# A nanobody against a bacterial DUF190 domain protein

An arginine on one strand of the target made an unusual landmark: in the starting model it lay close to an arginine of the binder, although like charges repel. The target was a bacterial DUF190 domain-containing protein, possibly just one domain of it, and the binder was a nanobody of 122 residues.

Target sequence: MDDAATLGQLEELAQRLGITVRYETLKGDGFPHSGGFCRIHGQDVVIINKKATGMEKMHVIIDALKRYDLSQVYILPSLRELLDVKNGQ

Starting nanobody: QVQLQESGGGLVQPGGSLRLSCAASGYDEDFPSANWVRQAPGEGREWVSGIVTNTGNTYYADSVKGRFTIARDNVKNTLYLLMDSLKSDDTAVYYCARIKRPGGSFSFKIYWGQGTQVTVSS

Predicted starting complex, target first:
Amino acid sequence: MDDAATLGQLEELAQRLGITVRYETLKGDGFPHSGGFCRIHGQDVVIINKKATGMEKMHVIIDALKRYDLSQVYILPSLRELLDVKNGQ
Amino acid sequence: QVQLQESGGGLVQPGGSLRLSCAASGYDEDFPSANWVRQAPGEGREWVSGIVTNTGNTYYADSVKGRFTIARDNVKNTLYLLMDSLKSDDTAVYYCARIKRPGGSFSFKIYWGQGTQVTVSS
């Protein structure tokens, strides 16, 4: 599965869970900042640097989603290993 | 608390069509999405399709994209799944589901319907 397809699946999961994914141009010192998780006025937001690589974008979303207990959430089989979820139901 | 009831399942030949309905009643809450999930015999649950409440954006699993259409009627609090070009691999119990995160927690609560059986066989 390529990075673009996987990223799309991670974005769809986040949106279904009420987690906003937002793409911004992020300025950095010598390395691009890939993004991160934040909570703004009670809303969970994952900000991803538009200029990050596909792999870096995936890592940002994966790290953010791992903050959650996903044990009761359906997770696509292709994503279960990435999210370290044994029972994605 | 929300109560969900699916209907519209049945036995259909390959290539056929069905429309599933999910009526929502009881406590109406601001769920981030409304979803269809299916479970084939001997398998885990597979997310099929969803619609994001605030935007109306629709999403589909690759296995059903182009064949299934999710729609909602907010006046009747009813979620639909229009299934075309059905295949034997689509045989499953279909559930509608709502998911929410209580009080800013990092865990989720899922509200499930009772399910409706779809069987695709010649």
């Amino acid at each position: 599965m390529d990075d673009a397809a996987t990223l799309g699946q991670l974005e769809e999961l986040a949106q279904r869970l009420g987690i906003t994914v937002r793409y911004e141009t992020l300025k950095g010192d010598g390395f691009p900042h890939s993004g991160g998780f934040c909570r703004i006025h009670g809303q969970d937001v994952v900000i991803i640097n538009k200029k990050a690589t596909g792999m870096e974008k995936m890592h940002v979303i994966i790290d953010a989603l791992k903050r959650y207990d996903l044990s009761q959430v359906y997770i696509l089989p292709s994503l279960r290993e990435l999210l370290d979820v044994k029972n994605g139901q | 608390q929300v109560q969900l009831q699916e209907s519209g399942g049945g036995l259909v030949q390959p290539g056929g069509s069905l429309r599933l309905s999910c009526a929502a009643s009881g406590y109406d809450e601001d769920f981030p999405s409304a979803n269809w999930v299916r479970q084939a015999p001997g398998e885990g649950r597979e997310w099929v399709s969803g619609i994001v409440t605030n935007t109306g954006n629709t999403y589909y699993a690759d296995s059903v994209k182009g064949r299934f259409t999710i729609a909602r009627d907010n006046v009747k609090n009813t979620l639909y799944l229009l299934m075309d070009s059905l295949k034997s691999d689509d045989t499953a119990v279909y559930y509608c589901a709502r998911i929410k995160r209580p009080g800013g927690s990092f865990s989720f609560k899922i509200y499930w319907g009772q399910g409706t059986q779809v069987t695709v066989s010649s």

All structures and effects on binding described here came from computational prediction, and none was measured in a laboratory. Numbering runs sequentially along each chain, without an antibody scheme.

The nanobody's first two binding loops, CDR1 and CDR2, met a target helix around Gln15, Arg16 and Leu17. The third, CDR3, reached the target's strand residues Arg39 and Asp44 and the stretch from Arg67 to Val73. Each variant was built on the best design so far, called the reference, and compared with it.

## CDR1 and the middle of CDR3

The first variant put tyrosine in place of the binder's Asn35 and leucine in place of Phe106. Asn35, in CDR1, had only grazed the target's Arg16. Phe106, in CDR3, had rested against the target's Phe37, Arg39, Arg67 and Tyr68, with a backbone hydrogen bond to Asp69. The swaps were predicted to weaken binding. No reliable pose emerged, so neither the added bulk at 35 nor the lost ring at 106 could be blamed.

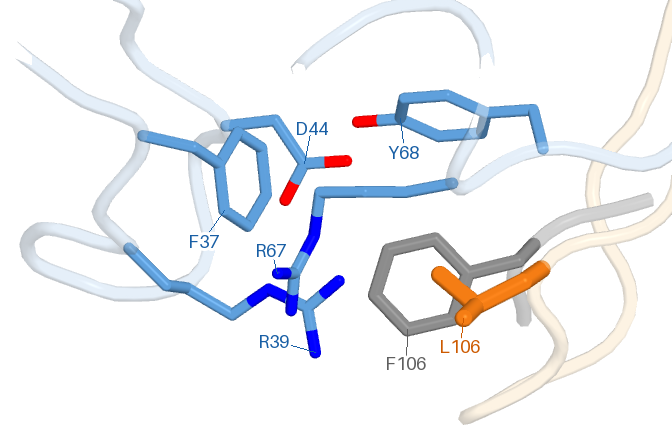
Leucine in place of Phe106 near target Phe37, Arg39 and Tyr68, with the old side chain gray, the new one orange and target residues blue. Only one of the repeated predictions is pictured each time, with dashes for its possible hydrogen bonds; a bond that most other predictions lack is treated as absent in the text.

Next came glycine in place of Asp30, which had no stable target contact, and lysine in place of Ser107, which had brushed the target's Asp69. Predicted affinity rose, and this variant became the reference. Gly30 made no lasting contact, while Lys107 lay against Asp69. A long, positive side chain plausibly suited that acidic neighbor, though the swaps were not tested separately.

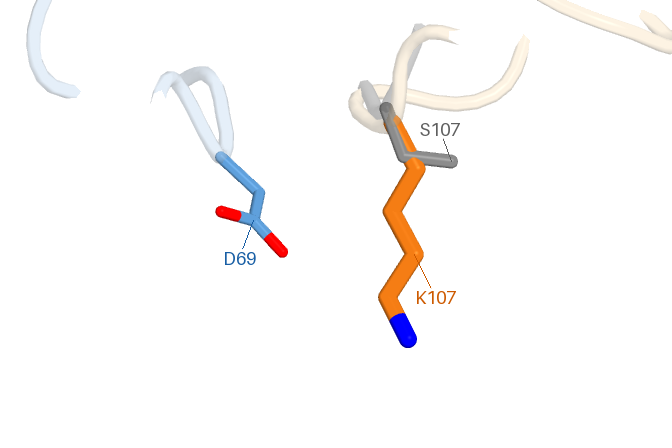
Lysine in place of Ser107, beside target Asp69.

Glutamate in place of Ser33 was paired with valine in place of Ile99. Ser33 had nestled against the target's Arg16 and hydrogen-bonded to its backbone, while Ile99 had skimmed Arg16, Leu17 and Val73. These changes greatly decreased the binder's computed affinity and left its placement uncertain. Glutamate may have been too long for serine's spot, and it normally cannot donate a side-chain hydrogen bond.

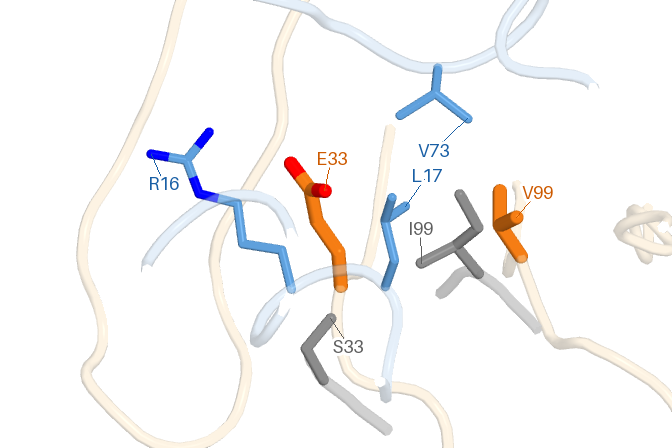
Glutamate in place of Ser33 and valine in place of Ile99, with target Arg16, Leu17 and Val73.

Another variant carried asparagine in place of Gly104 and threonine in place of Ser105. The glycine's backbone had hydrogen-bonded to the target's Arg39, and the serine had no regular partner. The result was modelled as a far tighter binder and became the reference. Both new residues bonded to Arg39 through their backbones. The binder's Arg101 gained a hydrogen bond to the backbone of target Gly42, while its Lys107 left target Asp69. The new side chains probably acted by shaping the loop.

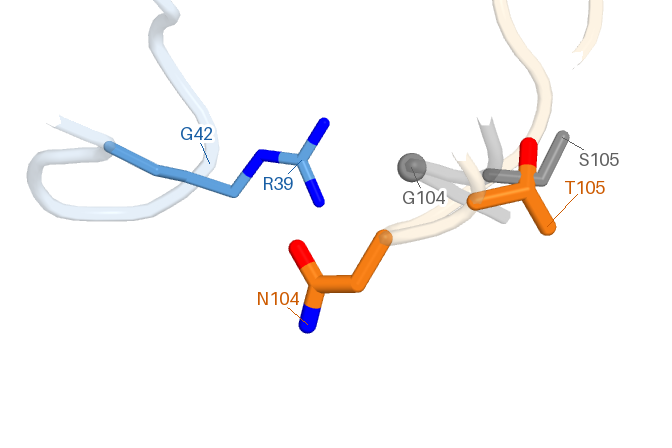
Asparagine in place of Gly104 and threonine in place of Ser105, with target Arg39 and Gly42.

## The helix end and the patch around target Tyr68

Valine in place of Pro32 came with isoleucine in place of Phe106. Pro32 had covered the target's Arg16, Leu17 and Gly18 at the helix end, and Phe106 had occupied the patch of Phe37, Arg39, Arg67 and Tyr68. In prediction, the pair badly underperformed the reference. There was no dependable pose to explain why.

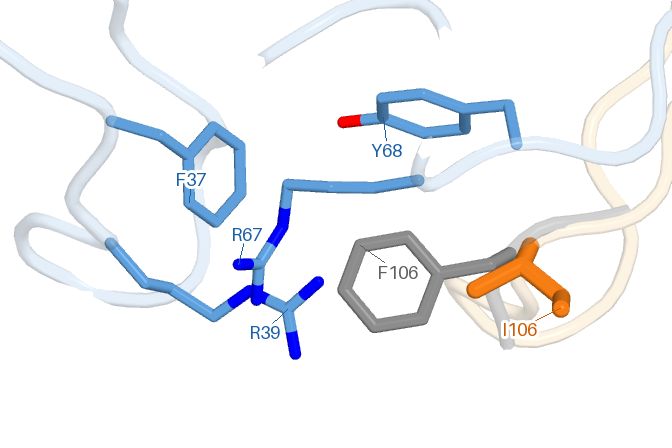
Isoleucine in place of Phe106, with target Phe37, Arg39, Arg67 and Tyr68.

Isoleucine in place of Phe106, on that same patch, was then combined with methionine in place of Ile110, which had touched the target's Gln72. This was predicted to weaken binding. Met110 still reached Gln72, and Ile106 held on to target Asp69 but lost the ring's other contacts. The binder's hydrogen bonds to target Arg39 and Gly42 also vanished, while its Lys107 and Phe108 engaged Asp69, suggesting that CDR3 had shifted.

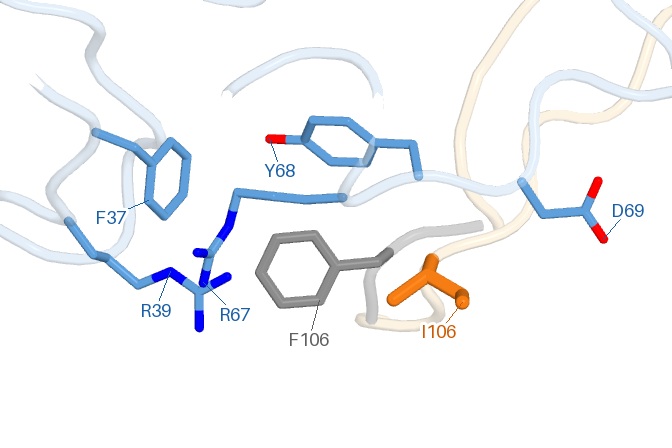
Isoleucine in place of Phe106, with target Arg39, Tyr68 and Asp69.

Valine in place of Pro32, at the helix end, was tried with glutamate in place of Lys109, which had no consistent contact. Computed affinity fell steeply. Val32 touched the target's Leu17 and Gly18 but not Arg16, and the binder's Thr105 lost its bond to target Arg39. Those losses may have mattered, as may the charge reversal, although Glu109 found no partner.

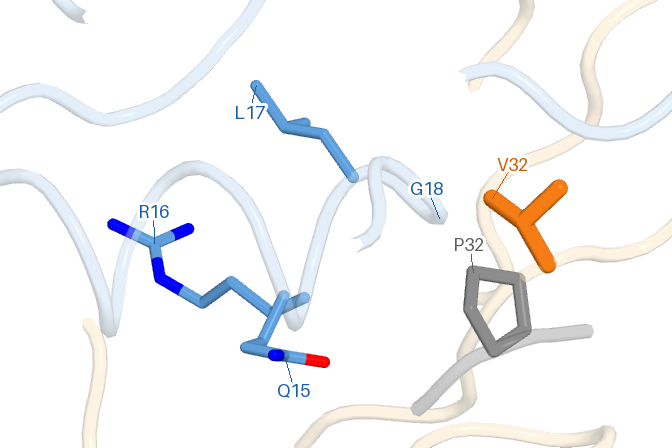
Valine in place of Pro32, with target Arg16, Leu17 and Gly18.

The next variant joined valine in place of Pro32 to methionine in place of Ile110, altering the residues on the target's helix end and Gln72. Together they sharply decreased predicted affinity. Val32 kept only target Leu17, and Met110 moved to target Val73 and Tyr74. The binder's framework Arg45 also reached Tyr74, but this apparently did not offset the bonds lost by its Arg101 and Thr105.

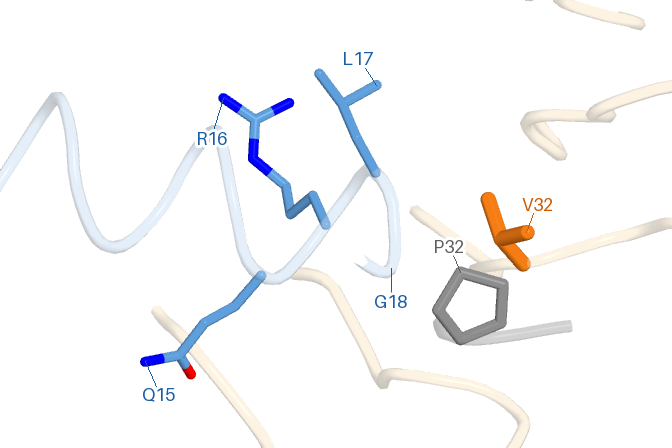
Valine in place of Pro32, beside target residues Gln15 to Gly18.

Glycine in place of Pro32, again at the helix end, accompanied lysine in place of Arg101. That arginine had lain against the target's Arg39, bonded to Gly42 and formed a salt bridge with Asp44. The model gave a far looser binder with no settled pose. Glycine could have made CDR1 too flexible, and lysine keeps arginine's charge without its broad, hydrogen-bonding tip.

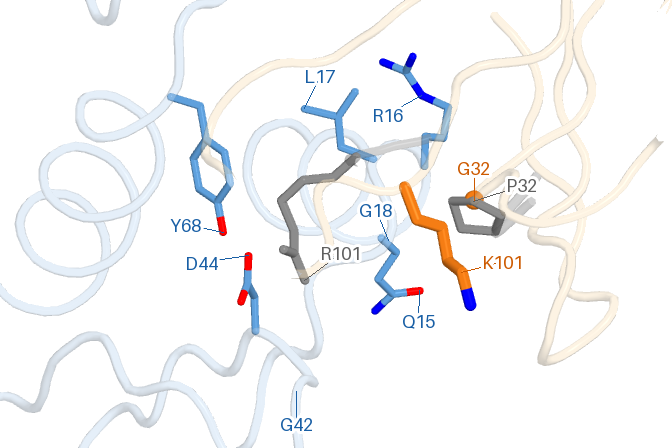
Lysine in place of Arg101 and glycine in place of Pro32, with target Arg16, Leu17, Gly42 and Asp44.

Serine in place of Phe106 was tested with methionine in place of Phe108. The first ring had covered the Tyr68 patch, and the second had sat among the target's Leu17, Tyr68, Leu70 and Val73. This set fell far short of the reference in prediction and could not be placed reliably. Removing both rings likely cost too much nonpolar packing.

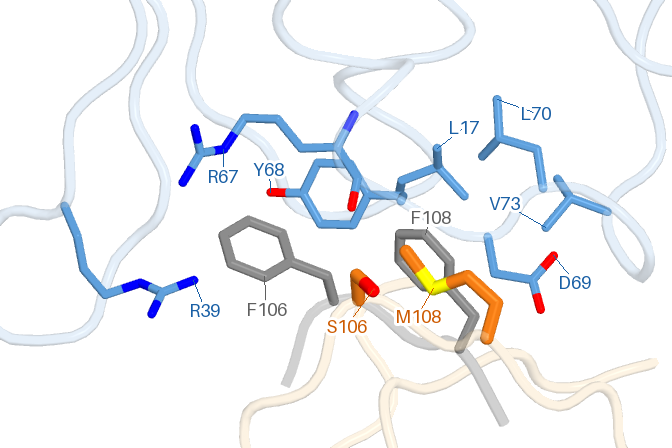
Methionine in place of Phe108 and serine in place of Phe106, with target Leu17, Arg39, Tyr68 and Val73.

## The helix face and the loop around target Gln72

Phenylalanine in place of Tyr59 came with proline in place of Phe108, the ring in that nonpolar cluster. Tyr59, in CDR2, had leaned on the target's Glu12 and hydrogen-bonded to Gln15. The swaps were predicted to weaken binding greatly. Phe59 touched both residues but lacked the hydroxyl for the bond. Pro108 lost target Tyr68 and Leu70, so its small ring probably underfilled the cluster.

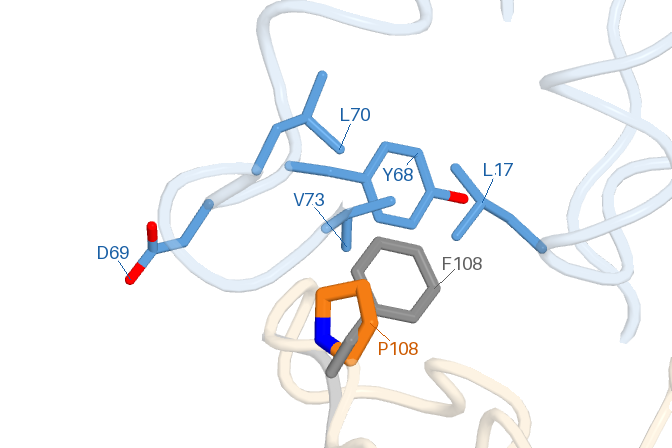
Proline in place of Phe108, with target Leu17, Tyr68, Leu70 and Val73.

Threonine in place of Asp28, which had no stable contact, was paired with valine in place of Pro32 at the helix end. Modelled affinity dropped far below the reference. Thr28 remained unengaged, Val32 missed target Arg16, and the binder's Arg101 and Thr105 lost their bonds to target Gly42 and Arg39. A change in CDR1 seemed able to disturb the seating of CDR3.

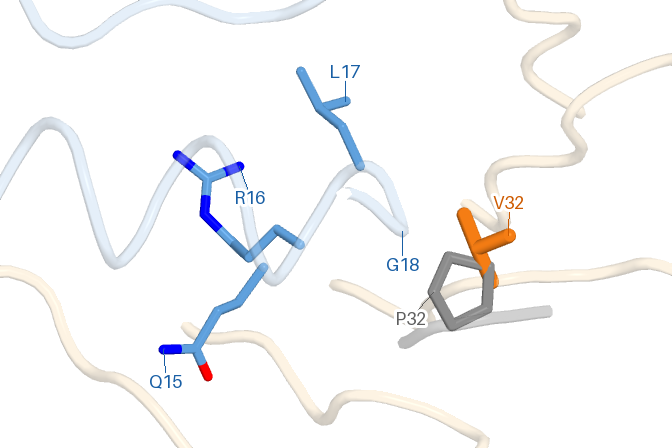
Valine in place of Pro32, near target Gln15, Arg16, Leu17 and Gly18.

Proline in place of Asn54, a CDR2 residue without a regular partner, accompanied methionine in place of Ile110, beside the target's Gln72. The changes decreased the binder's expected affinity. The contacts stayed the same and did not explain the result.

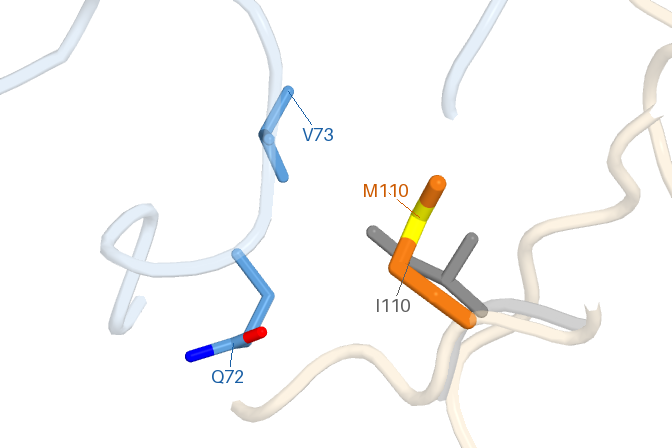
Methionine in place of Ile110, with target Gln72 and Val73.

Then came proline in place of Ser33 and tryptophan in place of Tyr59, which had hydrogen-bonded to the target's Arg16 backbone and Gln15, respectively. The predicted result was a much looser binder, without a trustworthy pose. Proline cannot donate a hydrogen bond and tryptophan may have crowded the helix, so either could have been responsible.

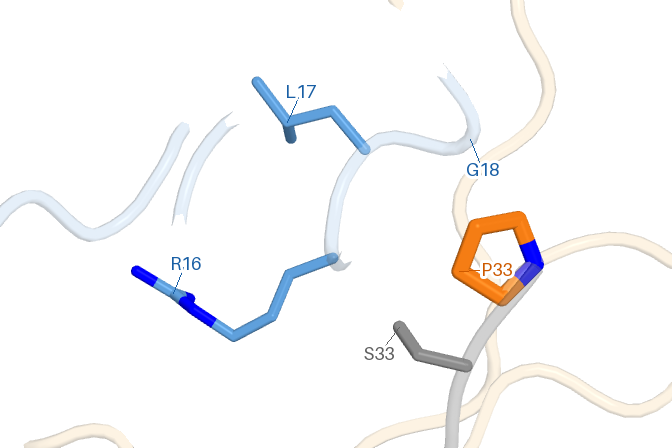
Proline in place of Ser33, with target Arg16, Leu17 and Gly18.

## CDR3 between the target's strands and loop

Glutamate in place of Arg101 was combined with glutamine in place of Phe106. The old residues had supplied the salt bridge to target Asp44 and the ring on the Tyr68 patch. The variant heavily underperformed the reference in the model, and its pose was unresolved. Glutamate might have suited target Arg39, but it would likely repel Asp44, while glutamine offered little nonpolar surface.

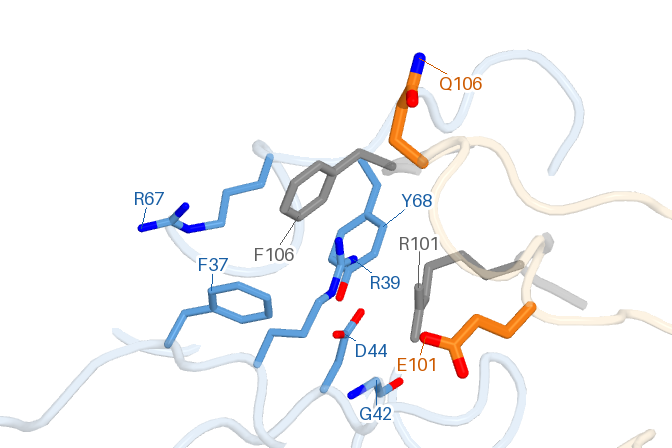
Glutamate in place of Arg101 and glutamine in place of Phe106, laid onto the reference's pose, with target Arg39, Asp44 and Tyr68.

Phenylalanine in place of Tyr59 returned with valine in place of Thr105. The old residues had hydrogen-bonded to the target's Gln15 and Arg39, respectively. The swaps greatly weakened predicted binding. Phe59 kept only packing contacts, Val105 disengaged, and the binder's Arg101 lost target Gly42, although its Asn57 picked up Gln15. Because Thr105 had bonded through its backbone, its hydroxyl may have mattered indirectly, through loop shape.

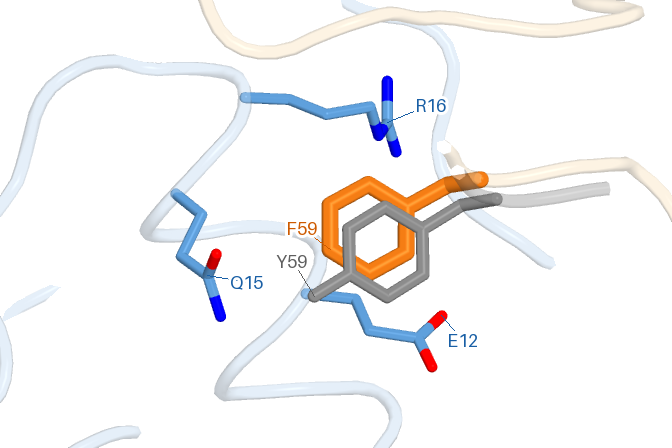
Phenylalanine in place of Tyr59, with target Glu12, Gln15 and Arg16.

Leucine in place of Pro102, which had no lasting contact, was tried with methionine in place of Ile110, the neighbor of target Gln72. Computed affinity rose, making this the reference. Leu102 stayed clear of the target, Met110 kept Gln72, and the binder's Arg101 now also pressed against target Asp44. Removing the proline perhaps let the adjacent arginine settle, though that swap was not tested alone.

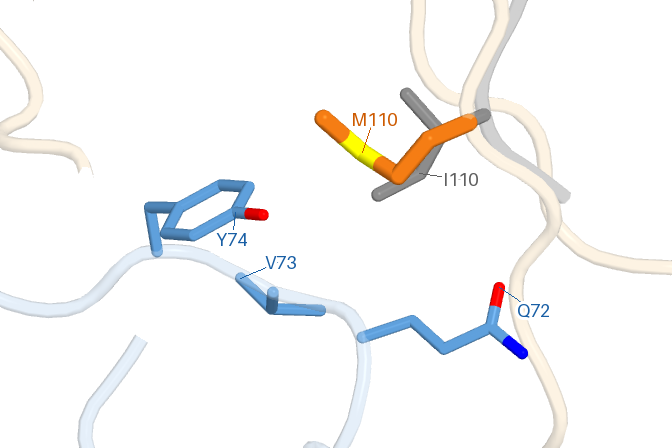
Methionine in place of Ile110, with target Gln72, Val73 and Tyr74.

Valine in place of Pro32 and isoleucine in place of Phe106 were applied to this reference. Pro32 had touched the target's Leu17 and Gly18, and Phe106 still covered the Tyr68 patch. The pair outperformed the reference in prediction and was kept. Val32 retained target Leu17, and Ile106 retained target Tyr68 and the Asp69 backbone bond. The binder's Arg45 bonded to target Tyr74, and its Tyr59 moved from target Glu12 and Gln15 to Arg16. The same swaps had fared far worse without Leu102 and Met110, so the altered CDR3 presumably allowed a different fit.

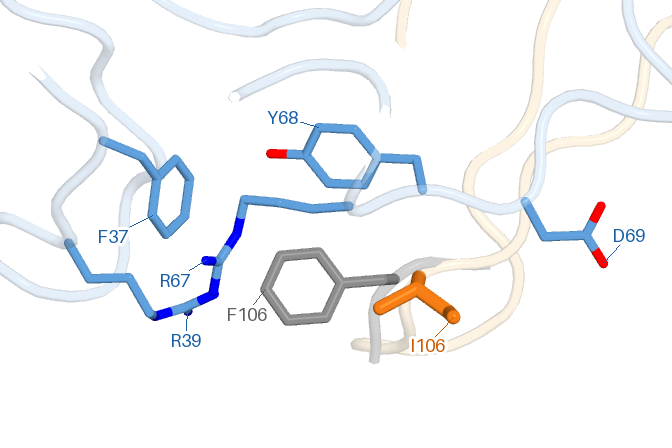
Isoleucine in place of Phe106, with target Phe37, Arg39, Arg67, Tyr68 and Asp69.

## The whole interface

That variant was the best overall, with a confidently modelled interface and far better predicted binding than the start. It carried Gly30, Val32, Leu102, Asn104, Thr105, Ile106, Lys107 and Met110.

Final nanobody: QVQLQESGGGLVQPGGSLRLSCAASGYDEGFVSANWVRQAPGEGREWVSGIVTNTGNTYYADSVKGRFTIARDNVKNTLYLLMDSLKSDDTAVYYCARIKRLGNTIKFKMYWGQGTQVTVSS

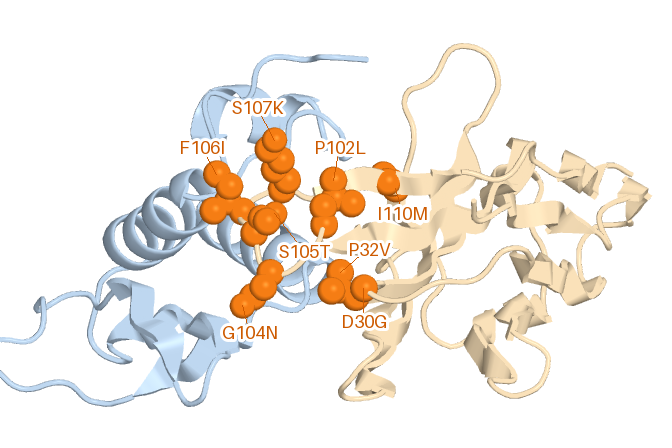
The final complex, with the target pale blue, the binder pale orange and side chains that differ from the start as orange spheres.

Along the target's helix, the predictions favored a small hydrogen-bond donor at binder position 33, facing target Arg16, and tyrosine at 59. In CDR3 they favored arginine at 101 for target Asp44, a substantial nonpolar side chain at 106 for target Tyr68, and phenylalanine at 108 for target Leu17, Tyr68 and Leu70. Asparagine and threonine at 104 and 105 were favored as a pair, probably for loop shape, and lysine at 107 suited target Asp69. Backbone bonds tied CDR3 to target Asp69 and Gln72, while the binder's Arg45, Trp47, Met110 and Trp112 gathered around target Tyr74.

The predictions disfavored variants with acidic residues at 33 or 101, polar ones at 106, proline at 33 or 108, or no hydroxyl at 59, although all of these came in paired swaps. Valine at 32 and isoleucine at 106 were favored only together and alongside Leu102 and Met110. In every other setting tried, the predictions preferred the design that kept Pro32 and Phe106.